# An antibody Fv against a DUF5675 protein from Desulfovibrionaceae

The surface this Fv covers is mostly loop, with a short helical stretch and a little strand, and it mixes charged side chains with small hydrophobic patches. It belongs to a DUF5675 domain-containing protein from Desulfovibrionaceae. All structures here are computed, so every effect on binding is a prediction, not a measurement.

Target sequence: MTDKFELIRLESNEAGTFGALCHGGQVFCLTLEPPDRNNAPDISCIPAGRYNCRRVRSPRFGPTFEVTGVPGRTHILFHQGNVAADTNGCVLLGSRYGALGRVRGVLDSGAAFGAFMARCDGLDGFELTISRTQGEG

Starting Fv: VH: QITLKESGPTLVKPTQTLTLTCTFSGFSMDIEYVIISWIRQPPGKALEWLASITLGDIERNNPSLKSRLTVTKDTSKNQVVLTMTNMDPVDTATYYCARLIYTSTGSLVMDIWGQGTLVTVSS VL: DIQMTQSPSSLSTSVGDRVTITCRASQDIRSLLAWYQQKPGKAPKLLIYAADDLESGVASRFSGSGSGTDFTFTISSLQPEDVATYFCQQSYSPRYTFGQGTKLEIK

Predicted complex (target, then binder):
């Protein structure tokens, strides 16, 4: 039996792709990904869809999970960061949205990442569904 | 007044390591979310982006120079340091640091540049 | 990497003339393009960002247009102080790339 997580994207603009991460019917943290650049490596959020995530150890970010099966992409991780420029295509986690100078980002990313990893304690992997609200126009 | 200033050696021998420091004032990386970038311009040639570093220590390096570049920062001193190994005469250029900042619409711009420092690589 | 190609490479014209410089991207960069002015011996100065947004303090004779792959920079009436090299730069990718430049001279 595979655990299931859902990333619901709420808003996408040049500051990034803002969303919420859900597990067990509960939103437990917020997300930030790069702006949509048509799945281009290192600069885009990944396409909406269903993915398998696996536990990995990153030399840079330590223990985390990788989103696998993304066409043309590798090393898509969950990690800490506050604004889209803090990542090369990965999923940043935060506890709340807020201003960071002139741009909106995610705050308390270390605490949010810690809570995510604690929620995943004992898991070798999980299924991730990435979807969008219909209000993006 | 917002300023950036490059400092370091102006003459380097081939194979040596270049270390340049960008010292900035009039803003703070942690109060205004700012990215510091390094760009060089060989005499009479196009600008070439080298590397950038974010407040969160995300380093991006030009792929053509990937193994030669390291960028570090000390936000308490308002400094960013570029290290470039194995210098060659073709690396002779004016080296700039620049402030990369978000606009209100979320795009990034290099709004303020340092005056630049000419680094000559010669035996 | 995204290649930026400028045209022309140099241009010589008279004070008061309209100047047009083009920049072409090797892929769609939406409107994420900036224009810089660089006078001899000086650092680049940002003139225009997001293809058509004039930077604060920049004279209104400078303008930009375009989206996708084709972009245009215009000086509506050339002034003596506009002698410089002009560069485009894409910001679509954080691996920023610059055009090779257009050297503008006065006849």
């Amino acid at each position: 039996m595979t655990d299931k997580f859902e990333l619901i994207r709420l808003e996408s603009n040049e500051a990034g792709t803002f969303g919420a991460l859900c597990h067990g019917g509960q939103v437990f943290c917020l997300t930030l990904e790069p702006p949509d650049r048509n799945n281009a490596p290192d600069i885009s959020c990944i396409p909406a869809g269903r993915y398998n995530c696996r536990r990995v150890r990153s030399p840079r970010f330590g223990p985390t999970f990788e989103v696998t099966g993304v066409p043309g992409r590798t090393h898509i991780l969950f990690h800490q960061g506050n604004v889209a420029a803090d990542t090369n295509g990965c999923v940043l986690l935060g506890s709340r949205y807020g201003a960071l100078g002139r741009v909106r980002g995610v705050l308390d990313s270390g605490a949010a990442f810690g809570a995510f990893m604690a929620r995943c304690d004992g898991l070798d992997g999980f299924e991730l569904t990435i979807s969008r609200t219909q209000g993006e126009g | 007044q917002i300023t950036l200033k490059e400092s370091g050696p102006t003459l380097v021998k081939p194979t040596q390591t270049l270390t340049l420091t960008c010292t900035f004032s009039g803003f703070s990386m942690d109060i205004e979310y700012v990215i510091i970038s390094w760009i060089r311009q060989p005499p009479g040639k196009a600008l070439e982006w080298l590397a950038s570093i974010t407040l969160g220590d995300i380093e991006r390096n030009n792929p053509s120079l990937k193994s030669r570049l390291t960028v570090t920062k000390d936000t308490s001193k308002n400094q960013v340091v570029l290290t470039m190994t194995n210098m060659d005469p073709v690396d002779t250029a004016t080296y700039y640091c620049a402030r990369l900042i978000y606009t209100s619409t979320g795009s990034l711009v290099m709004d303020i540049w340092g005056q630049g420092t000419l680094v000559t690589v010669s035996s | 990497d995204i290649q930026m190609t400028q045209s022309p490479s140099s241009l010589s014209t008279s004070v008061g003339d309209r100047v047009t410089i083009t920049c072409r991207a090797s892929q769609d960069i939406r409107s994420l393009l900036a224009w810089y002015q660089q006078k001899p011996g000086k650092a680049p100065k940002l003139l225009i960002y997001a293809a058509d947004d004039l930077e604060s303090g920049v004279a209104s004779r400078f303008s930009g247009s375009g989206s996708g792959t084709d972009f245009t920079f215009t000086i509506s009436s050339l002034q003596p102080e506009d002698v410089a090299t002009y560069f485009c730069q894409q910001s679509y990718s954080p691996r920023y790339t610059f055009g090779q430049g257009t050297k503008l001279e006065i006849k």

Binder residues carry HC or LC for the heavy or light chain, and unprefixed residues are the target's. Numbering is sequential along each chain and follows no antibody scheme. Each round edits the best design so far, called the reference.

## HC CDR2 and LC CDR1

Round 1 makes HC R60S, and the binder is predicted to be far weaker than the reference. HC Arg60 hydrogen-bonds to Asn88 and to the backbone of Ala85 and Thr87, at the end of the short helix. With serine, no reliable complex emerges. Its side chain is probably too short to reach those partners.

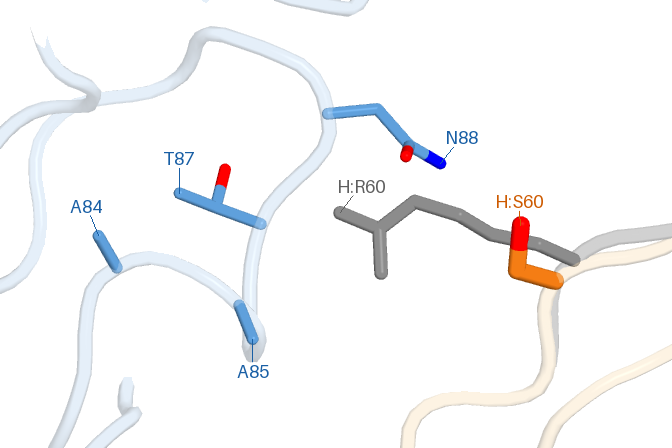
HC R60S laid onto the reference pose near target Ala84, Ala85, Thr87 and Asn88, with the old side chain gray, the new one orange and the target blue. Throughout, dashed lines are the polar contacts of just the one model drawn; the text goes by what most predictions agree on, which may be fewer bonds.

In round 2, where HC D57N and LC R30Y are made together, predicted affinity slips. The backbone of HC Asp57 bonds to the target's Arg60, while LC Arg30 forms a salt bridge with Glu14 and a hydrogen bond to the Asp36 backbone. The variant cannot be placed with confidence. Losing the salt bridge is a plausible cost, but the edits cannot be separated.

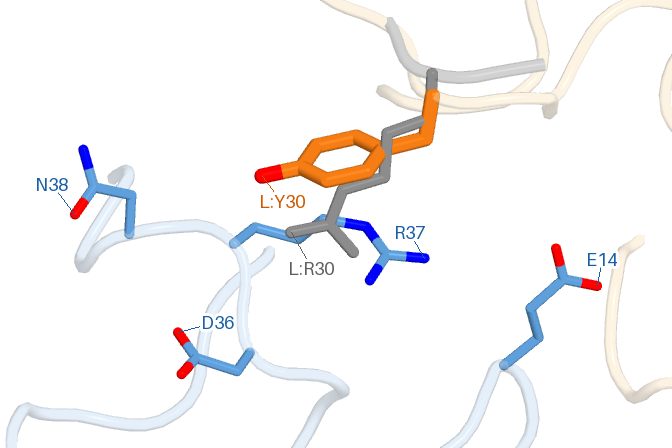
LC R30Y with target Glu14, Asp36, Arg37 and Asn38.

Round 3's LC R30D is predicted to leave a far poorer binder. LC Arg30 lies close to the like-charged Arg37, which an acid might suit. But aspartate would also face Glu14, probably turning attraction into repulsion, although the modelled pose is too uncertain to show this.

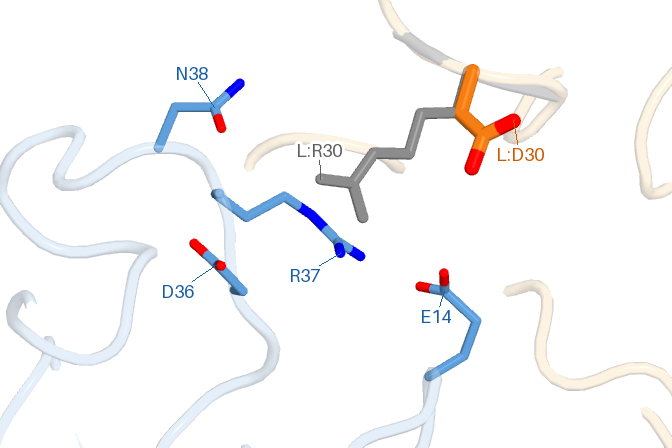
LC R30D laid onto the reference pose, with target Glu14, Asp36, Arg37 and Asn38.

With LC L32K, round 4 gives a much weaker predicted binder. LC Leu32 rests against Glu14, and although lysine offers a complementary charge, no convincing binding mode results. Leucine's packing may matter more than another positive charge beside LC Arg30 and the target's Arg37. The starting design remains the reference.

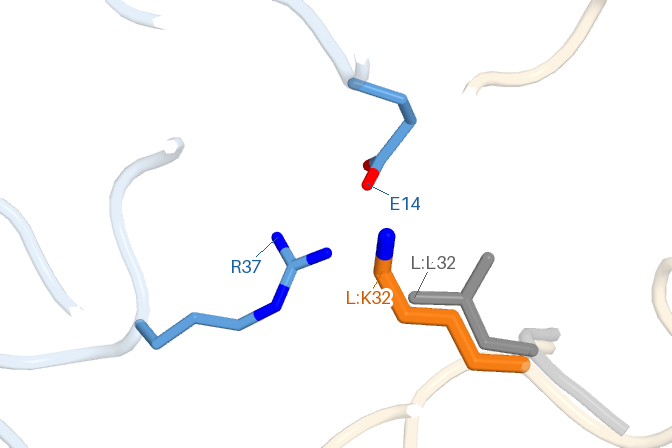
LC L32K laid onto the reference pose, with target Glu14 and Arg37.

## Around Asp86

When round 5 combines HC E32D and HC G56N, computed affinity climbs sharply. HC position 32 has no persistent target contact with either acid. HC Gly56 only grazes Asp86, whereas asparagine packs against it and hydrogen-bonds to both Asp86 and Asn82. Elsewhere, the HC Tyr102 backbone gains a bond to Arg102, and HC Arg99 no longer sits near that like charge. The new amide is the likeliest source of the gain, though neither edit is tested alone. Both are carried forward.

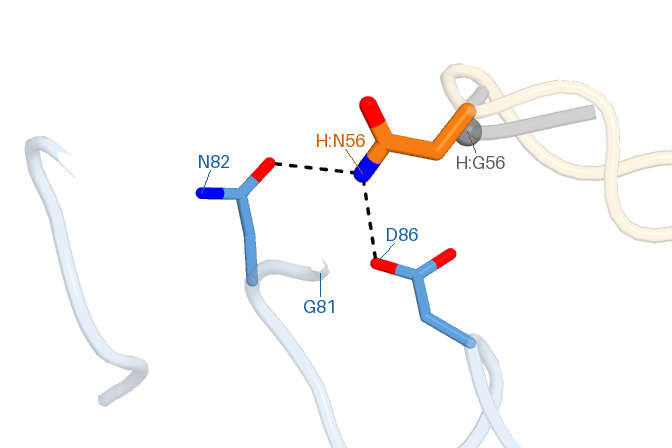
HC G56N with target Gly81, Asn82 and Asp86.

## The Glu14 and Arg37 side

In round 6, HC T105M is predicted to leave binding essentially unchanged. HC Thr105 brushes Glu14 and Ala15, and methionine brushes only Glu14. The longer hydrophobic side chain apparently finds nothing to fill, and the edit is not kept.

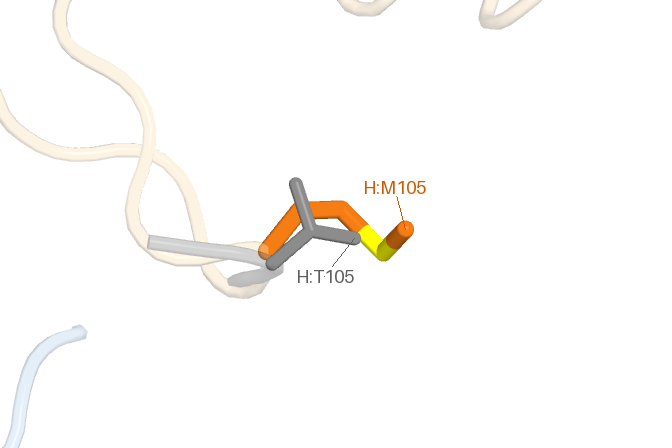
HC T105M, with no target residue close enough to draw.

The binder with LC R30S, in round 7, is modelled as weaker than the reference. Serine keeps no lasting target contact, giving up the links to Glu14 and Asp36. Together with the tyrosine and aspartate variants, this suggests that arginine's bonds outweigh its proximity to Arg37.

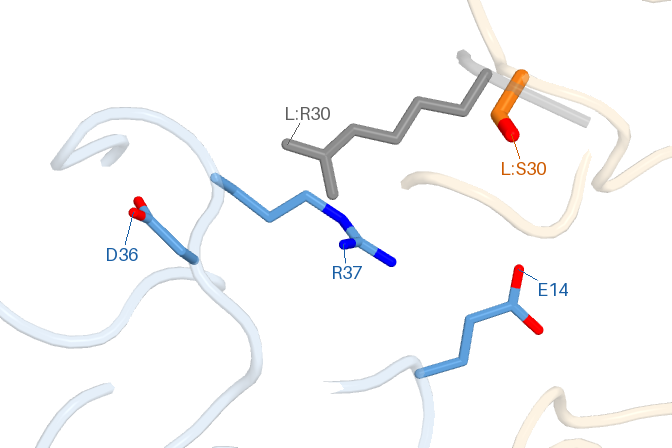
LC R30S with target Glu14, Asp36 and Arg37.

Where round 8 makes LC Y92Q, expected affinity falls steeply. LC Tyr92 lies against Arg37 and hydrogen-bonds to it through its own backbone. The glutamine variant has no trustworthy pose. Since glutamine could in principle keep a backbone bond, the likelier loss is the ring, a broad surface for arginine to rest on.

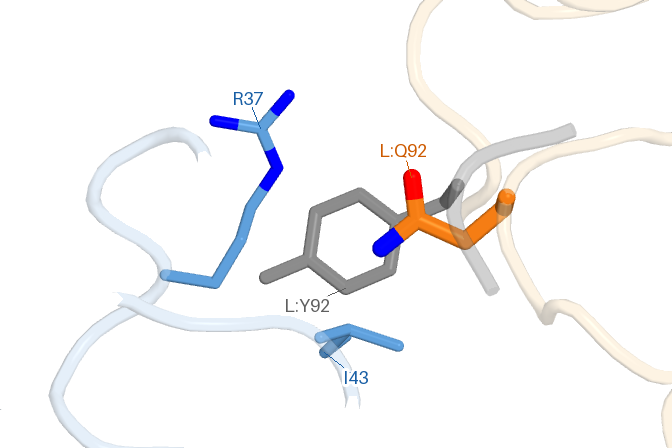
LC Y92Q with target Arg37 and Ile43.

## The arginines at 102 and 37

Against the reference, round 9's HC S104E is predicted to make a better binder. HC Ser104 scarcely reaches Arg102, but the longer, negative glutamate forms a salt bridge with it, and LC Glu55 gains one too. This pairing seems to outweigh the hydrogen bonds lost between HC Arg60 and the Ala85 backbone, and between the HC Tyr102 backbone and Arg102. The edit joins the reference.

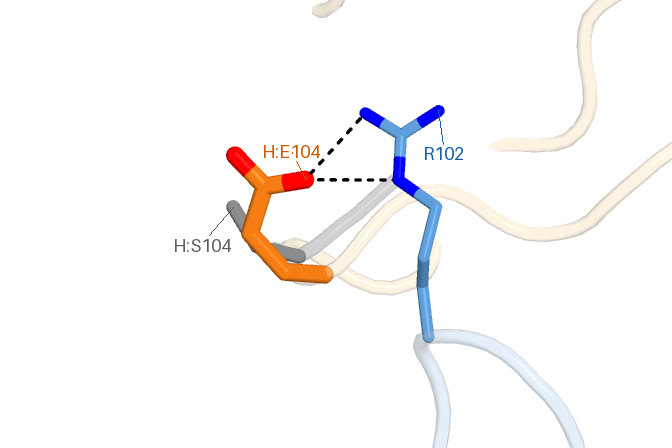
HC S104E with target Arg102.

Round 10, with LC Y92E, yields a weaker predicted binder. Tyrosine's packing against Arg37 gives way to a salt bridge, and HC Arg60 regains its Ala85 bond. However, LC Arg30 loses the Asp36 backbone and LC Leu32 comes off Glu14. Here a charge pair appears to be a poor trade for the ring.

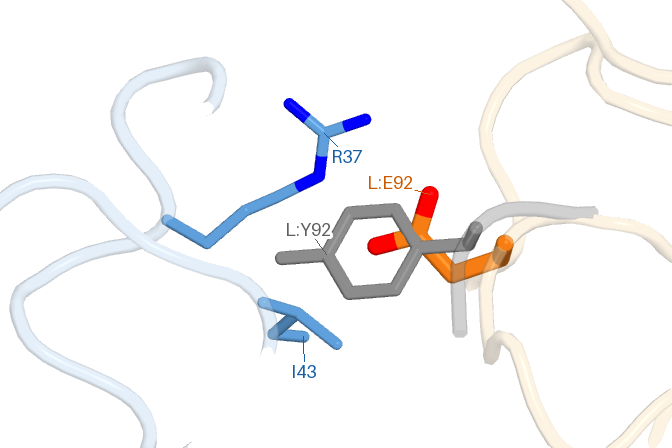
LC Y92E with target Arg37 and Ile43.

## The short helix and surrounding contacts

With HC T54D in round 11, modelled affinity drops a long way. In the reference, the HC Thr54 side chain sits by the helix, where this residue hydrogen-bonds to Asp86. The variant finds no dependable pose. Aspartate would replace a hydroxyl donor with a negative charge next to Asp86, so repulsion is a reasonable explanation.

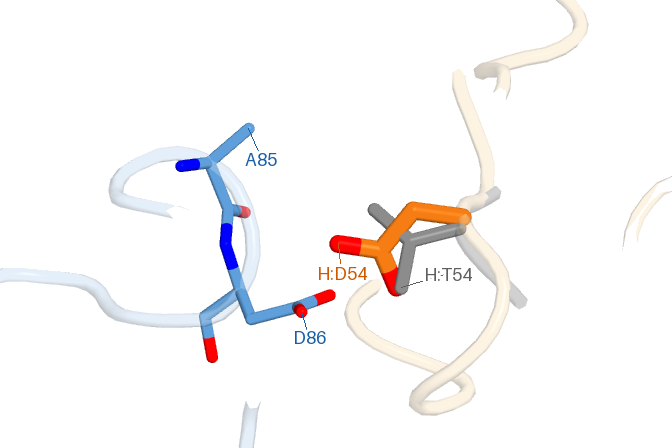
HC T54D laid onto the reference pose, with target Ala85 and Asp86.

Round 12's LC Y92D is expected to leave a poorer binder. Like glutamate, aspartate exchanges packing on Arg37 for a salt bridge, and the bond from LC Arg30 to Asp36 again disappears. Both acids suffer smaller setbacks than glutamine does against its earlier reference, so charge may partly make up for the missing ring.

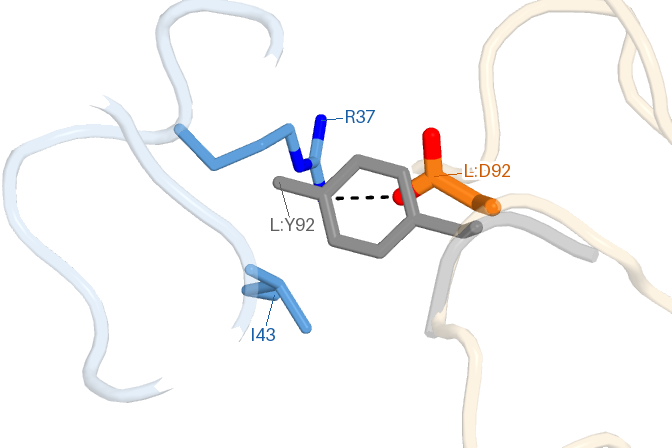
LC Y92D with target Arg37 and Ile43.

Round 13 pairs HC I101T with HC T103D, and the binder is computed to be weaker. At HC position 101, a glancing contact with Arg102 becomes a hydrogen bond. HC Thr103 skims Arg102 and Val103, while aspartate skims only Arg102, without a salt bridge. Meanwhile HC Tyr33 loses its packing on Asn82, and HC Tyr102 loses both its packing on Val83 and its bond to the Ala85 backbone. Disturbing these tyrosines probably costs more than the new bond returns, but either edit could be responsible.

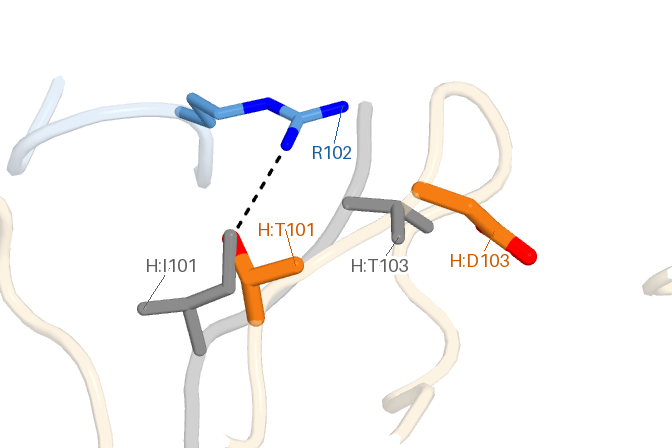
HC I101T and HC T103D with target Arg102.

Where HC I35L is made in round 14, predicted affinity declines. Leucine packs against Ala85, which isoleucine hardly meets. Yet HC Tyr33 and HC Thr54 lose their hydrogen bonds to Asp86, and HC Asn56 loses its bond to Asn82. Moving the side chain's branch point seems enough to unsettle this polar network.

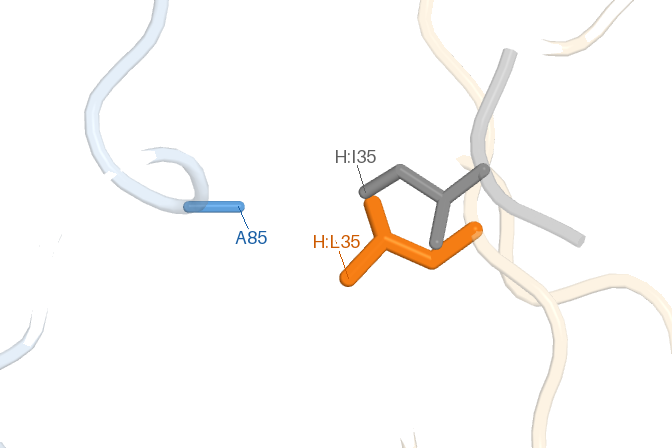
HC I35L with target Ala85.

In round 15, HC R60K with HC T103D is predicted to leave binding about the same. Lysine retains the bond to the Thr87 backbone, but not arginine's Asn88 bond or Ala85 packing. HC Asp103 again only skims Arg102. LC Arg30 also loses its Asp36 bond, and LC Glu55 its bridge to Arg102. The contacts do not explain why these losses cost so little, though lysine, unlike serine, preserves length and charge. Neither edit is kept.

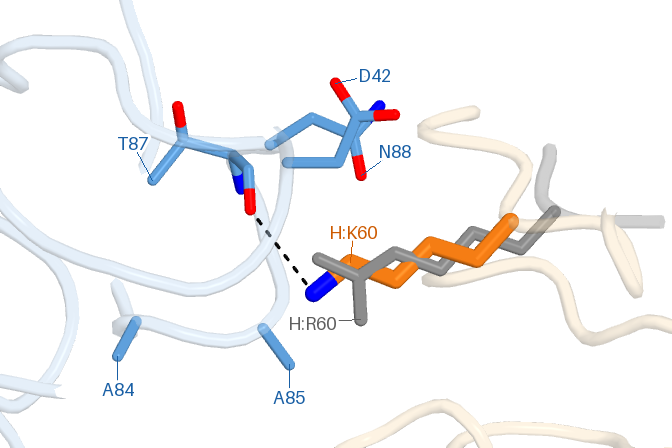
HC R60K with target Asp42, Ala84, Ala85, Thr87 and Asn88.

## The edge of HC CDR3

The binder with HC T105K, in round 16, is predicted to be stronger than the reference. Lysine, like threonine, makes only marginal contact with Glu14. Elsewhere HC Thr103 settles against Arg102, and LC Arg30 loses its Asp36 bond. Longer-range attraction to Glu14 would fit the lack of effect from neutral methionine, but no salt bridge forms and the contacts leave the cause open. The edit is kept.

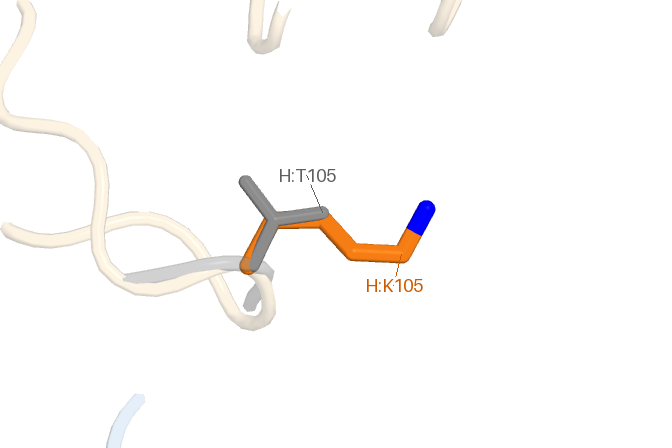
HC T105K, with no target residue near enough to draw.

## What the target wants

The best design overall carries HC E32D, G56N, S104E and T105K with an unchanged light chain. It has a confidently modelled interface and is predicted to bind far better than the start.

Final Fv: VH: QITLKESGPTLVKPTQTLTLTCTFSGFSMDIDYVIISWIRQPPGKALEWLASITLNDIERNNPSLKSRLTVTKDTSKNQVVLTMTNMDPVDTATYYCARLIYTEKGSLVMDIWGQGTLVTVSS VL: DIQMTQSPSSLSTSVGDRVTITCRASQDIRSLLAWYQQKPGKAPKLLIYAADDLESGVASRFSGSGSGTDFTFTISSLQPEDVATYFCQQSYSPRYTFGQGTKLEIK

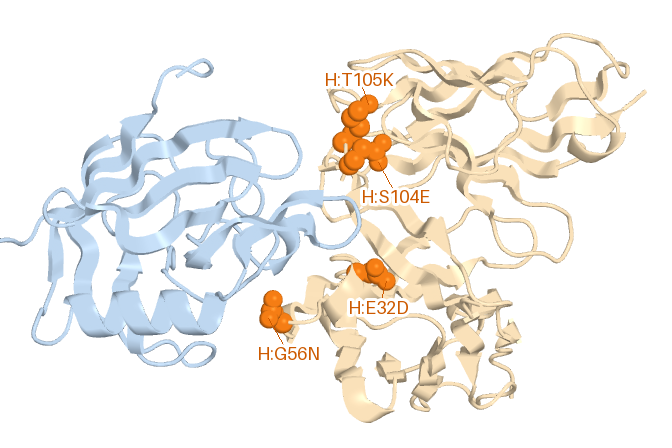
The whole final complex, with the target pale blue, the binder pale orange and the side chains that differ from the start as orange spheres.

The predictions favor neutral hydrogen-bond donors around Asp86, supplied by HC Tyr33, HC Thr54 and HC Asn56. Beside them, HC Ile58 and HC Tyr102 cover hydrophobic surface at Phe61, Val83 and Val103. HC position 60 appears to need a long, positive side chain that reaches the Thr87 backbone.

Away from the helix, the models favor complementary charges: HC Glu104 and LC Glu55 at Arg102, and LC Arg30 at Glu14, with lysine nearby at HC position 105. LC Arg95 pairs with Asp42, though no round tests it. Packing is preferred to added charge at LC Tyr92, against Arg37, and at LC Leu32, against Glu14.

The predictions argue against putting an acid beside Asp86, cutting HC Arg60 down to a small side chain, or replacing LC Arg30 or the LC Tyr92 ring. They also disfavor a new local contact that comes at the expense of the network around the helix.